The target is an XRE family transcriptional regulator from Campylobacter.

Target sequence: MPGINYKDVLKEQLKDEEFKKEYDTLKDEFDLLNGLLKARNEANLTQASLAAKMGIKQSAVARIESGKLDIKYSTILSYLNACGKKIAII

Starting antibody Fv, numbered sequentially along each chain: VH: EVQLVQSGAEVKKPGASVKVSCKASGYTFRDDAMHWVRQAPGQGLEWIGYIFPADGETTYRRKFQGRVTMTADTSTSTVYMELSSLRSEDTAVYYCARLSTETNVLDYWGQGTLVTVSS VL: DVQVTQSPSSLSASVGDRVTITCRSSQSHKDEDGYDTLSWYLHKPGKAPQLLIYEASTRASGVPDRFSGSGSGTDFTLTISSLQPEDFATYYCQQRDRPRLTFGQGTKVEIK

Modelled complex:
């Protein structure tokens, strides 16, 4: 067989593992975002009325729903509680 | 233009109840909390509590818990504050004020309602 | 519970004077954007209170630039750089401790 470079094969495997990890992380974040949006819609709340119920600015609700990664856990809990929902670990 | 128009002055006897209305216009009524603040003669501003019109949820200052009831009618864009078991110390001007979700401040206020409690 | 202490309780000043009012909150409160949730209001007899300053230092719309707010955390200051005849009123700071509001005791600014 032609000279296969072990380091080249290892690099491709590492790229695949890093790609898969990054993909799974993005999927989980997207699923959380969809869950938040669904919770608000099922509660019949606008961004403004959810913000008022949470006691935060409407711009903060918009930022939570924009998919930015820097959301405190306590903020997510407050969001879902205002919608009548809870987080479960499965 | 945001406007908050309150009901007229009231004179009550001790032990009675009073219900003050606050009609809102110029914004989406259900989207902003409505607060109530009073000022007794010679005293400062005193926060009473708020109502969230969309679902009727309320928070009251502990001092008023059990004597105050706030309600909202989204069909008329009107908030009501009822204060029961009135005492002379409840003589005050009562204000409704909107908490803006844009800024989280009381940006628009009603004109005030004088409630006088006297024998 | 949040305690909000305002000083002085009253002061006498002349038109053109620089006026400084202080507000101390027992707890630091910041919103989701990191701004202090401390506001200043003006109140005249027979009129509704008027918002002057929010987020410690942001002037509300239509408020003259002689009004300024400063400070952070627990210590805040309202400054009127050159007092005008219409500025004789009682001034209140207000701390928001979500969902509750607490007003200071007020500072009455009187004509000298």
């Amino acid at each position: 067989m032609p000279g296969i470079n072990y380091k080249d094969v290892l690099k491709e495997q590492l790229k695949d593992e890093e790609f898969k990890k990054e993909y799974d992380t993005l999927k989980d974040e997207f699923d959380l975002l969809n869950g938040l949006l669904k919770a608000r819609n099922e509660a019949n709340l606008t961004q403004a009325s959810l913000a008022a119920k949470m006691g935060i600015k409407q711009s903060a609700v918009a930022r939570i729903e924009s998919g930015k990664l820097d959301i405190k856990y306590s903020t997510i809990l407050s969001y879902l509680n205002a919608c009548g929902k809870k987080i479960a670990i499965i | 233009e945001v406007q908050l128009v309150q009901s007229g002055a009231e004179v009550k006897k001790p032990g009675a109840s009073v219900k003050v209305s606050c009609k809102a216009s110029g914004y989406t009524f259900r989207d902003d909390a409505m607060h109530w603040v009073r000022q007794a003669p010679g005293q400062g501003l005193e926060w009473i509590g708020y109502i969230f019109p969309a679902d009727g949820e309320t928070t009251y200052r502990r001092k008023f818990q059990g004597r105050v009831t706030m309600t909202a009618d989204t069909s008329t864009s009107t908030v009501y504050m009822e204060l029961s078991s009135l005492r002379s110390e409840d003589t005050a001007v009562y204000y409704c004020a909107r908490l803006s979700t844009e800024t989280n401040v009381l940006d628009y206020w009603g004109q005030g309602t004088l409630v006088t409690v006297s024998s | 519970d949040v305690q909000v202490t305002q000083s002085p309780s009253s002061l006498s000043a002349s038109v053109g004077d620089r006026v400084t009012i202080t507000c101390r909150s027992s707890q630091s409160h910041k919103d989701e954007d990191g701004y202090d949730t401390l506001s200043w209001y003006l109140h005249k007899p027979g009129k509704a209170p008027q918002l002057l300053i929010y987020e410690a230092s942001t002037r509300a719309s239509g408020v003259p630039d002689r009004f300024s707010g400063s400070g952070s955390g627990t210590d805040f200051t309202l400054t009127i750089s050159s007092l005008q005849p219409e500025d004789f009123a009682t001034y209140y700071c207000q701390q928001r401790d979500r969902p509750r509001l607490t007003f200071g005791q007020g500072t009455k600014v009187e004509i000298k």

All structures and binding effects described here were inferred by computation, not observed in experiments.

## Variant 1: heavy T101→Q

The change heavy T101→Q, in CDR-H3, was disfavored by the calculation. It replaced a short, branched side chain with a longer polar one. Neither the starting design nor the variant could be placed reliably on the target, so contacts offered no explanation. The starting design remained the incumbent, the best design so far.

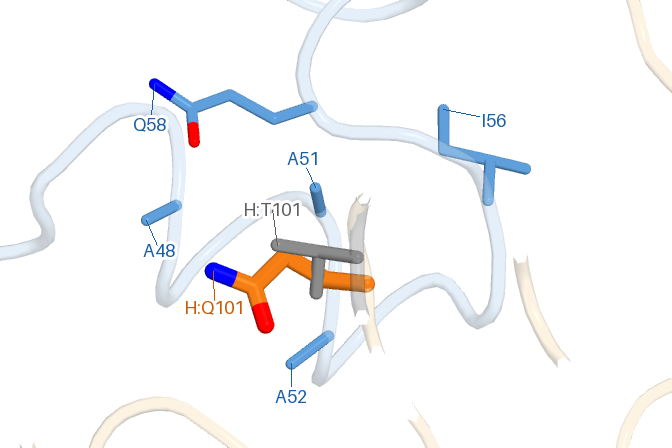
Heavy T101→Q, with the old side chain in gray, the new one in orange, and target A48, A51, A52, I56 and Q58 in blue. Dashes in these pictures mark polar contacts in a single prediction; the description keeps to bonds found in a majority of the models.

## Variant 2: heavy F52→D

In CDR-H2, heavy F52→D had a neutral predicted effect and was not kept. The binding geometry was uncertain with either the aromatic ring or the small acid, so the tie said little about this position's preferences.

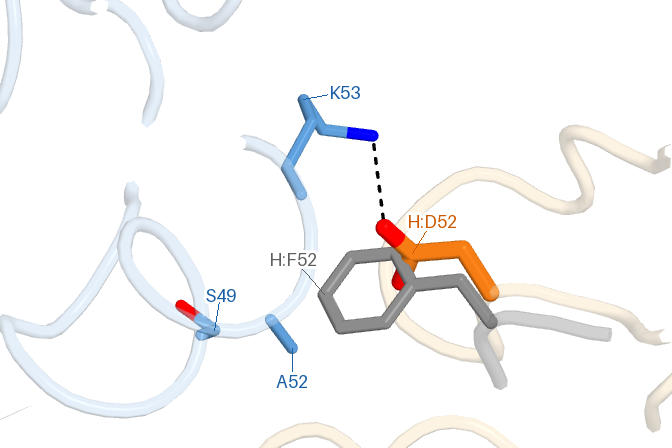
Heavy F52→D beside target S49, A52 and K53.

## Variant 3: heavy T101→V

Heavy T101→V performed about as well as the incumbent in silico. Unlike the incumbent, this variant had a well-defined pose, with valine against target A48, A52 and Q58 and a hydrogen bond joining its backbone to that of Q58. The clearer geometry brought no overall advantage, and threonine stayed.

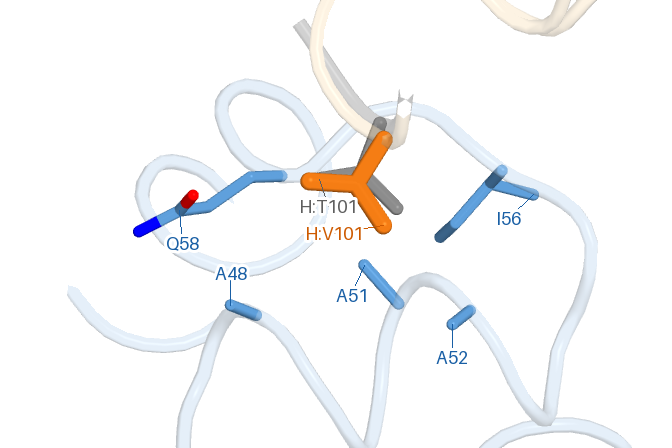
Heavy T101→V with target A48, A52 and Q58 among the surrounding residues.

## Variant 4: light R98→H

With light R98→H in CDR-L3, the antibody was expected to be a stronger binder. The arginine design had no reliable placement, whereas histidine formed a hydrogen bond to the backbone of target K53 and lay against M54 and G55. A compact polar ring may suit this stretch better than a long, positively charged side chain near a target lysine. The variant became the incumbent.

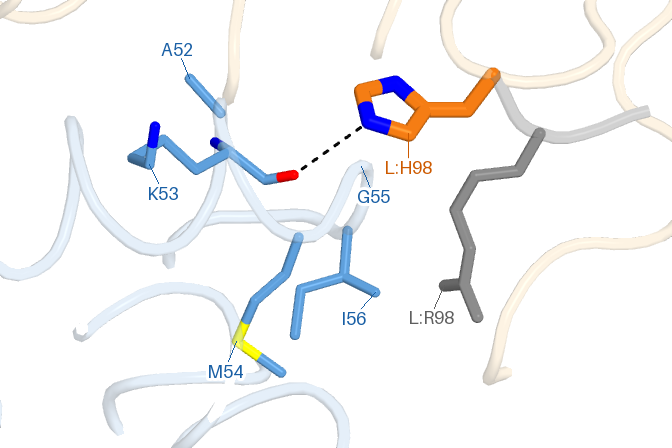
Light R98→H alongside target residues A52 through I56.

## Variant 5: light E32→I

The calculation was indifferent to light E32→I in CDR-L1. Glutamate had rested against target I56 and A60 and hydrogen-bonded to the K57 backbone. Isoleucine kept only the I56 contact, and the salt bridge from light D31 to target K57 also disappeared. Hydrophobic contact between the two isoleucines may have offset these losses. The change was not carried forward.

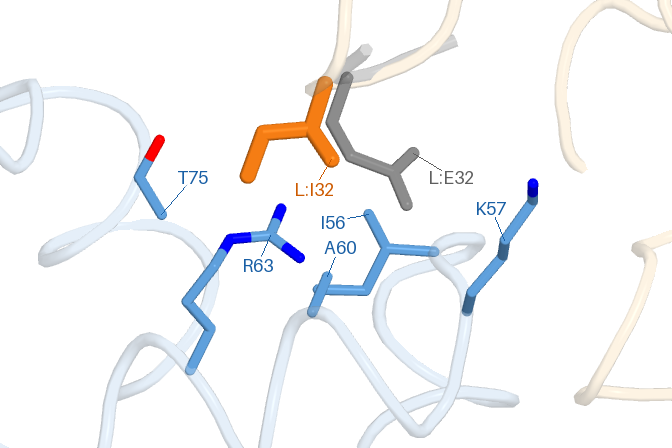
Light E32→I near target I56, K57, A60 and R63.

## Variant 6: light E32→G

Light E32→G underperformed the incumbent in silico and was dropped. Glycine made no lasting contact in place of glutamate's with target I56, K57 and A60. Light D31 again lost its salt bridge to target K57, while heavy N104 gained packing against target I56. Since the isoleucine variant had lost that bridge without penalty, the likelier cause was the missing side chain or glycine's added flexibility.

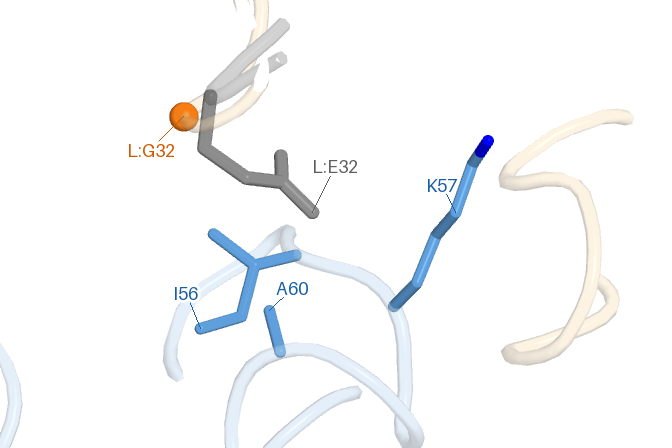
Light E32→G beside target I56, K57 and A60.

## Variant 7: light H98→T

For light H98→T, the predicted effect was strongly negative. Histidine had bonded to the target K53 backbone while covering M54 and G55; with threonine, the complex no longer had a dependable pose. Threonine can also donate a hydrogen bond, but it was probably too short to supply the ring's reach and packing. Histidine was retained.

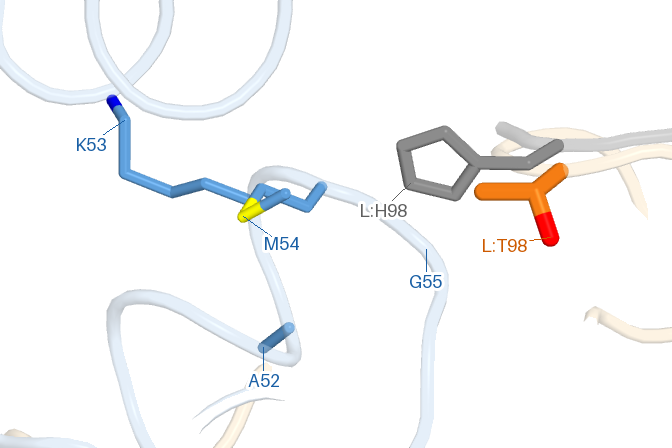
Light H98→T with target A52, K53, M54 and G55.

## Variant 8: heavy N104→M

Heavy N104→M, in CDR-H3, was favored by the calculation. Asparagine had only grazed target G55, I56 and K57, whereas methionine settled against all of them. Light D33 also gained a salt bridge to target K57. The longer, flexible, nonpolar side chain plausibly filled space along this target loop that the small amide had left open. This variant, which kept light H98, became the incumbent.

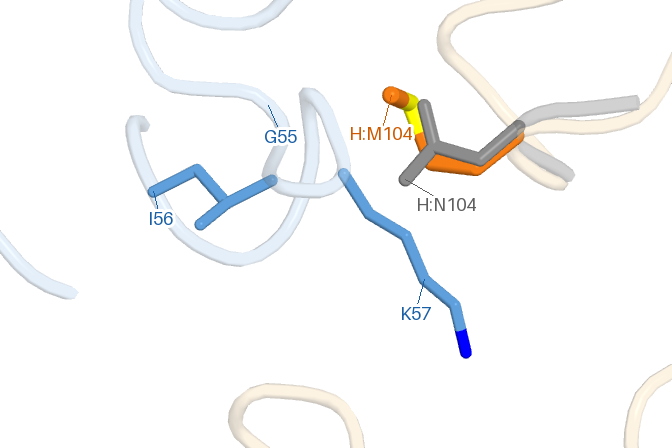
Heavy N104→M next to target G55, I56 and K57.

## Variant 9: light D33→W

The CDR-L1 change light D33→W was expected to hurt binding. Aspartate had formed salt bridges with target K57 and R63; tryptophan instead lay against K57, A60 and R63. The added surface apparently did not repay the loss of a negative charge beside these basic residues, and the incumbent stood.

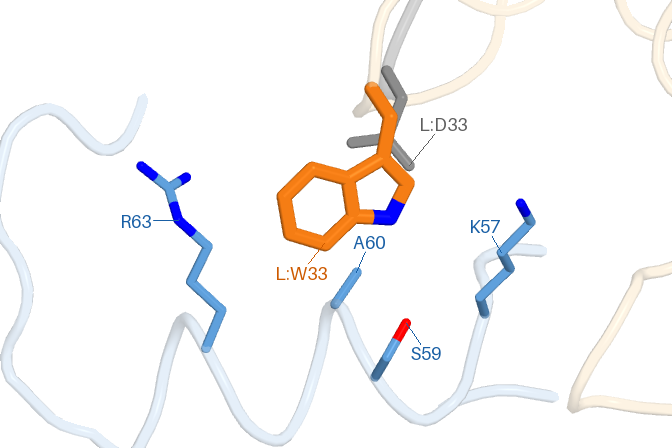
Light D33→W among target K57, S59, A60 and R63.

## Variant 10: light Y35→W

Light Y35→W, also in CDR-L1, was expected neither to help nor to hurt. Both rings merely brushed target K57, suggesting that the larger one found little more to touch. Light D33 lost its salt bridge to that lysine at no evident cost. Tyrosine stayed.

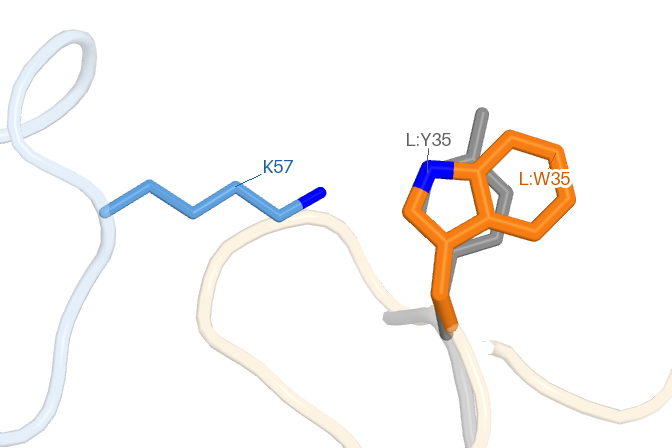
Light Y35→W beside target K57.

## Variant 11: heavy T101→Y

The variant carrying heavy T101→Y was expected to be a much weaker binder. In the incumbent, threonine touched target A52 and shared a backbone-to-backbone hydrogen bond with target Q58. With tyrosine, no trustworthy pose emerged. Such close approach of two backbones probably left little room for a large side chain, a reading consistent with the earlier results for valine and glutamine. The change was discarded.

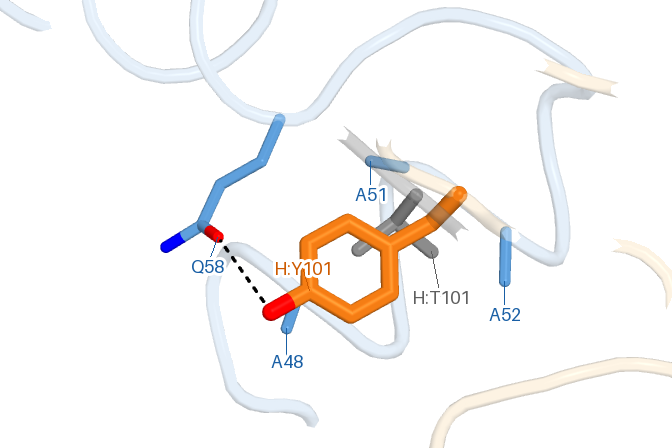
Heavy T101→Y near target A48, A51, A52 and Q58.

## Variant 12: light E55→D

In CDR-L2, light E55→D left the prediction essentially unchanged. The shorter acid preserved the salt bridge to target K57, suggesting that exact length mattered little here. Elsewhere, heavy T101 gained a hydrogen bond to target Q58, and light D33 lost its bridge to target K57. The incumbent was kept.

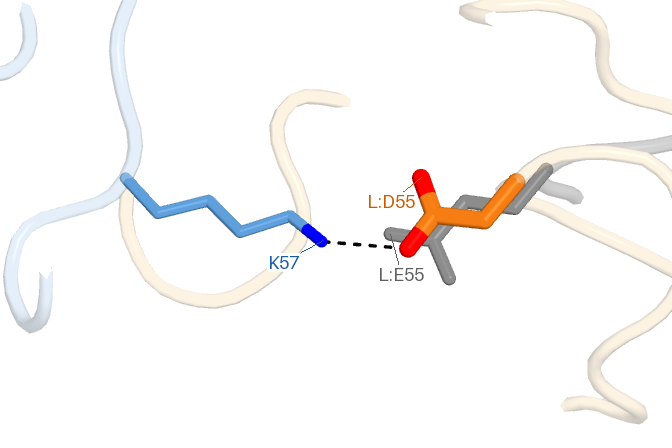
Light E55→D with target K57.

## Variant 13: heavy E57→W

The calculation strongly disfavored heavy E57→W in CDR-H2. Glutamate's salt bridge with target K53 gave way to tryptophan packing against target K53, N81 and A82.

The effects spread across the interface. Hydrogen bonds appeared from heavy Y50 to the target K53 backbone and from the light E32 backbone to target R63, and light H98 reached target I56. However, heavy D31 lost its hydrogen bond to target T46 and its contact with A48, and heavy T101 lost its backbone bond to target Q58. The bulky ring may have shifted the antibody off contacts worth more than those gained. Glutamate stayed.

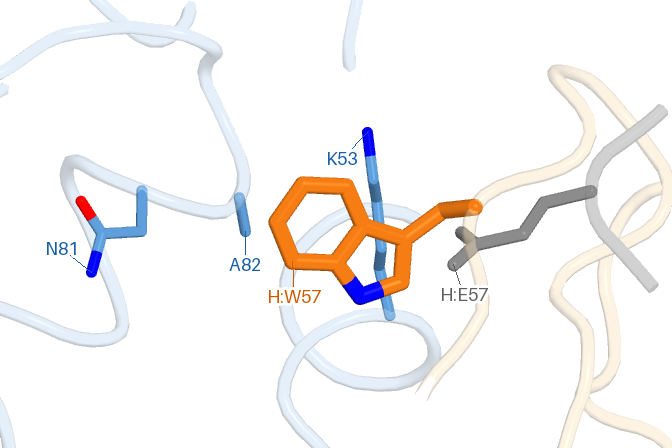
Heavy E57→W beside target K53, N81 and A82.

## Variant 14: heavy D55→E

Heavy D55→E, in the same loop, matched the incumbent in silico and was not adopted. The longer acid kept the salt bridge to target K53 and added packing against it, but heavy E57 lost its own bridge to that lysine. One well-placed acid may therefore have been enough, which would mean the lost bridge alone did not explain the preceding variant.

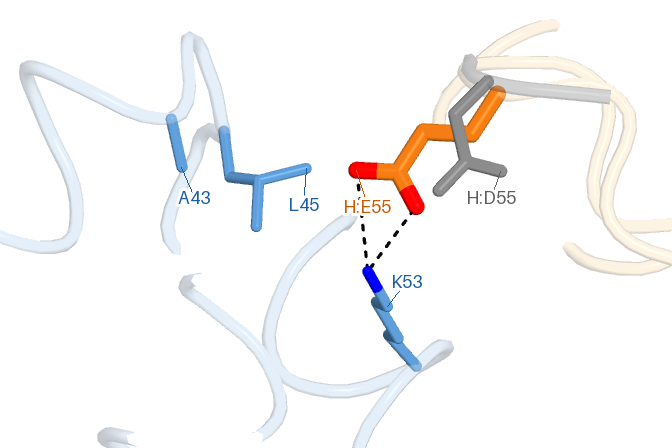
Heavy D55→E near target A43, L45 and K53.

## Variant 15: light H98→Y

The predicted effect of light H98→Y was neutral. Tyrosine reproduced histidine's hydrogen bond to the target K53 backbone and its packing against M54 and G55. Taken with arginine and threonine, this suggested a preference for a flat ring bearing a hydrogen-bond donor. The incumbent kept histidine.

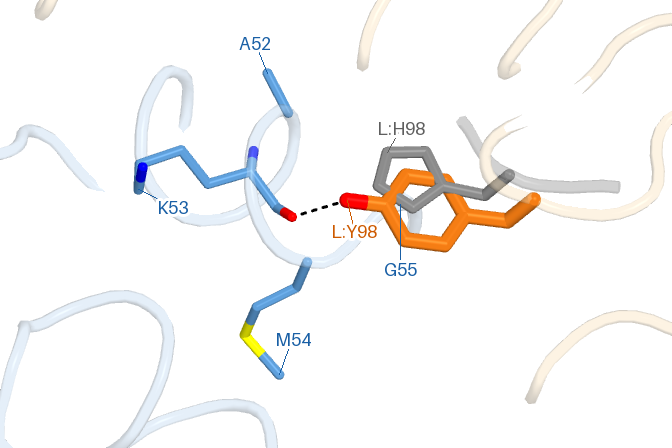
Light H98→Y alongside target A52, K53, M54 and G55.

## Variant 16: heavy F52→L

Heavy F52→L outperformed the incumbent in silico and replaced it. Phenylalanine and leucine both sat against S49, A52 and K53 on a target helix, so the contacts alone did not explain the gain. The smaller aliphatic side chain may simply have fitted the helix surface more comfortably than a rigid ring.

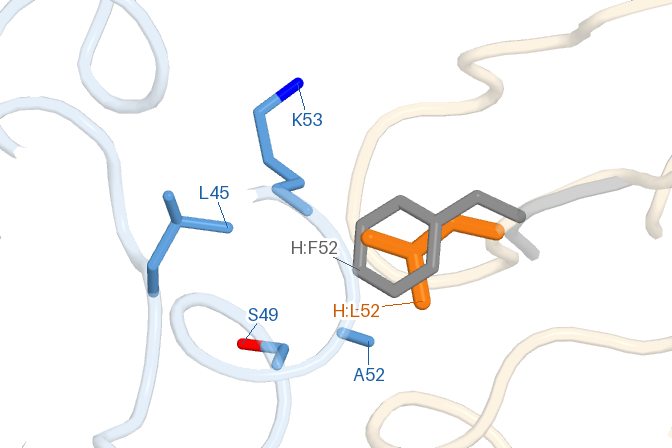
Heavy F52→L with target L45, S49, A52 and K53.

## Variant 17: heavy L52→W

Heavy L52→W was expected to hurt binding severely. Tryptophan kept leucine's contacts with target S49 and K53 but exchanged A52 for L45, and heavy R30 lost its hydrogen bond to the target N44 backbone. The order of leucine, then phenylalanine, then tryptophan suggested that added bulk was increasingly hard to accommodate. Leucine was retained.

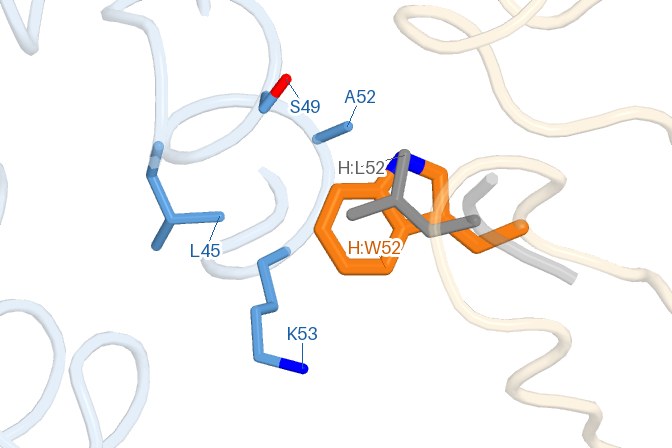
Heavy L52→W beside target L45, S49, A52 and K53.

## The resulting design

The best design overall was variant 16, combining light R98→H + heavy N104→M + heavy F52→L. It far outperformed the starting design in silico, and its interface was predicted with confidence.

Final sequence: VH: EVQLVQSGAEVKKPGASVKVSCKASGYTFRDDAMHWVRQAPGQGLEWIGYILPADGETTYRRKFQGRVTMTADTSTSTVYMELSSLRSEDTAVYYCARLSTETMVLDYWGQGTLVTVSS VL: DVQVTQSPSSLSASVGDRVTITCRSSQSHKDEDGYDTLSWYLHKPGKAPQLLIYEASTRASGVPDRFSGSGSGTDFTLTISSLQPEDFATYYCQQRDHPRLTFGQGTKVEIK

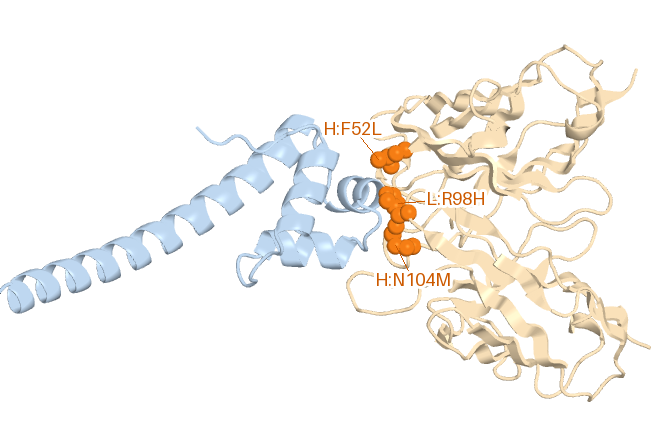
The whole final complex, with the target in pale blue, the binder in pale orange, and the side chains that differ from the start as orange spheres.

## What the predictions favored

The modelled interface centered on the target's G55–K57 loop and its flanking helices. There, the predictions favored a hydrogen-bonding ring, histidine or tyrosine, at light 98 and a flexible nonpolar side chain, methionine, at heavy 104. Around target A52 they favored modest size: leucine at heavy 52 and a small branched residue at heavy 101, whose backbone paired with that of target Q58. Light 32 appeared to need a side chain able to reach target I56, and either glutamate or isoleucine served.

Acids met the target's basic residues: heavy D55 and E57 at target K53, light D31 and E55 at target K57, and light D33 at target R63. Either acid was tolerated at heavy 55 and light 55. Hydrogen bonds from heavy R30, heavy D31 and light R96 to target N44, T46 and G55, respectively, completed the interface, although these binder positions were never varied.

The predictions argued against large aromatics at heavy 52 and 101, tryptophan in place of the acids at heavy 57 and light 33, and shrinking light 32 to glycine or light 98 to threonine. Overall, they favored side chains sized to fit closely along the target's loop and helices, with negative charge kept beside its lysines and arginine.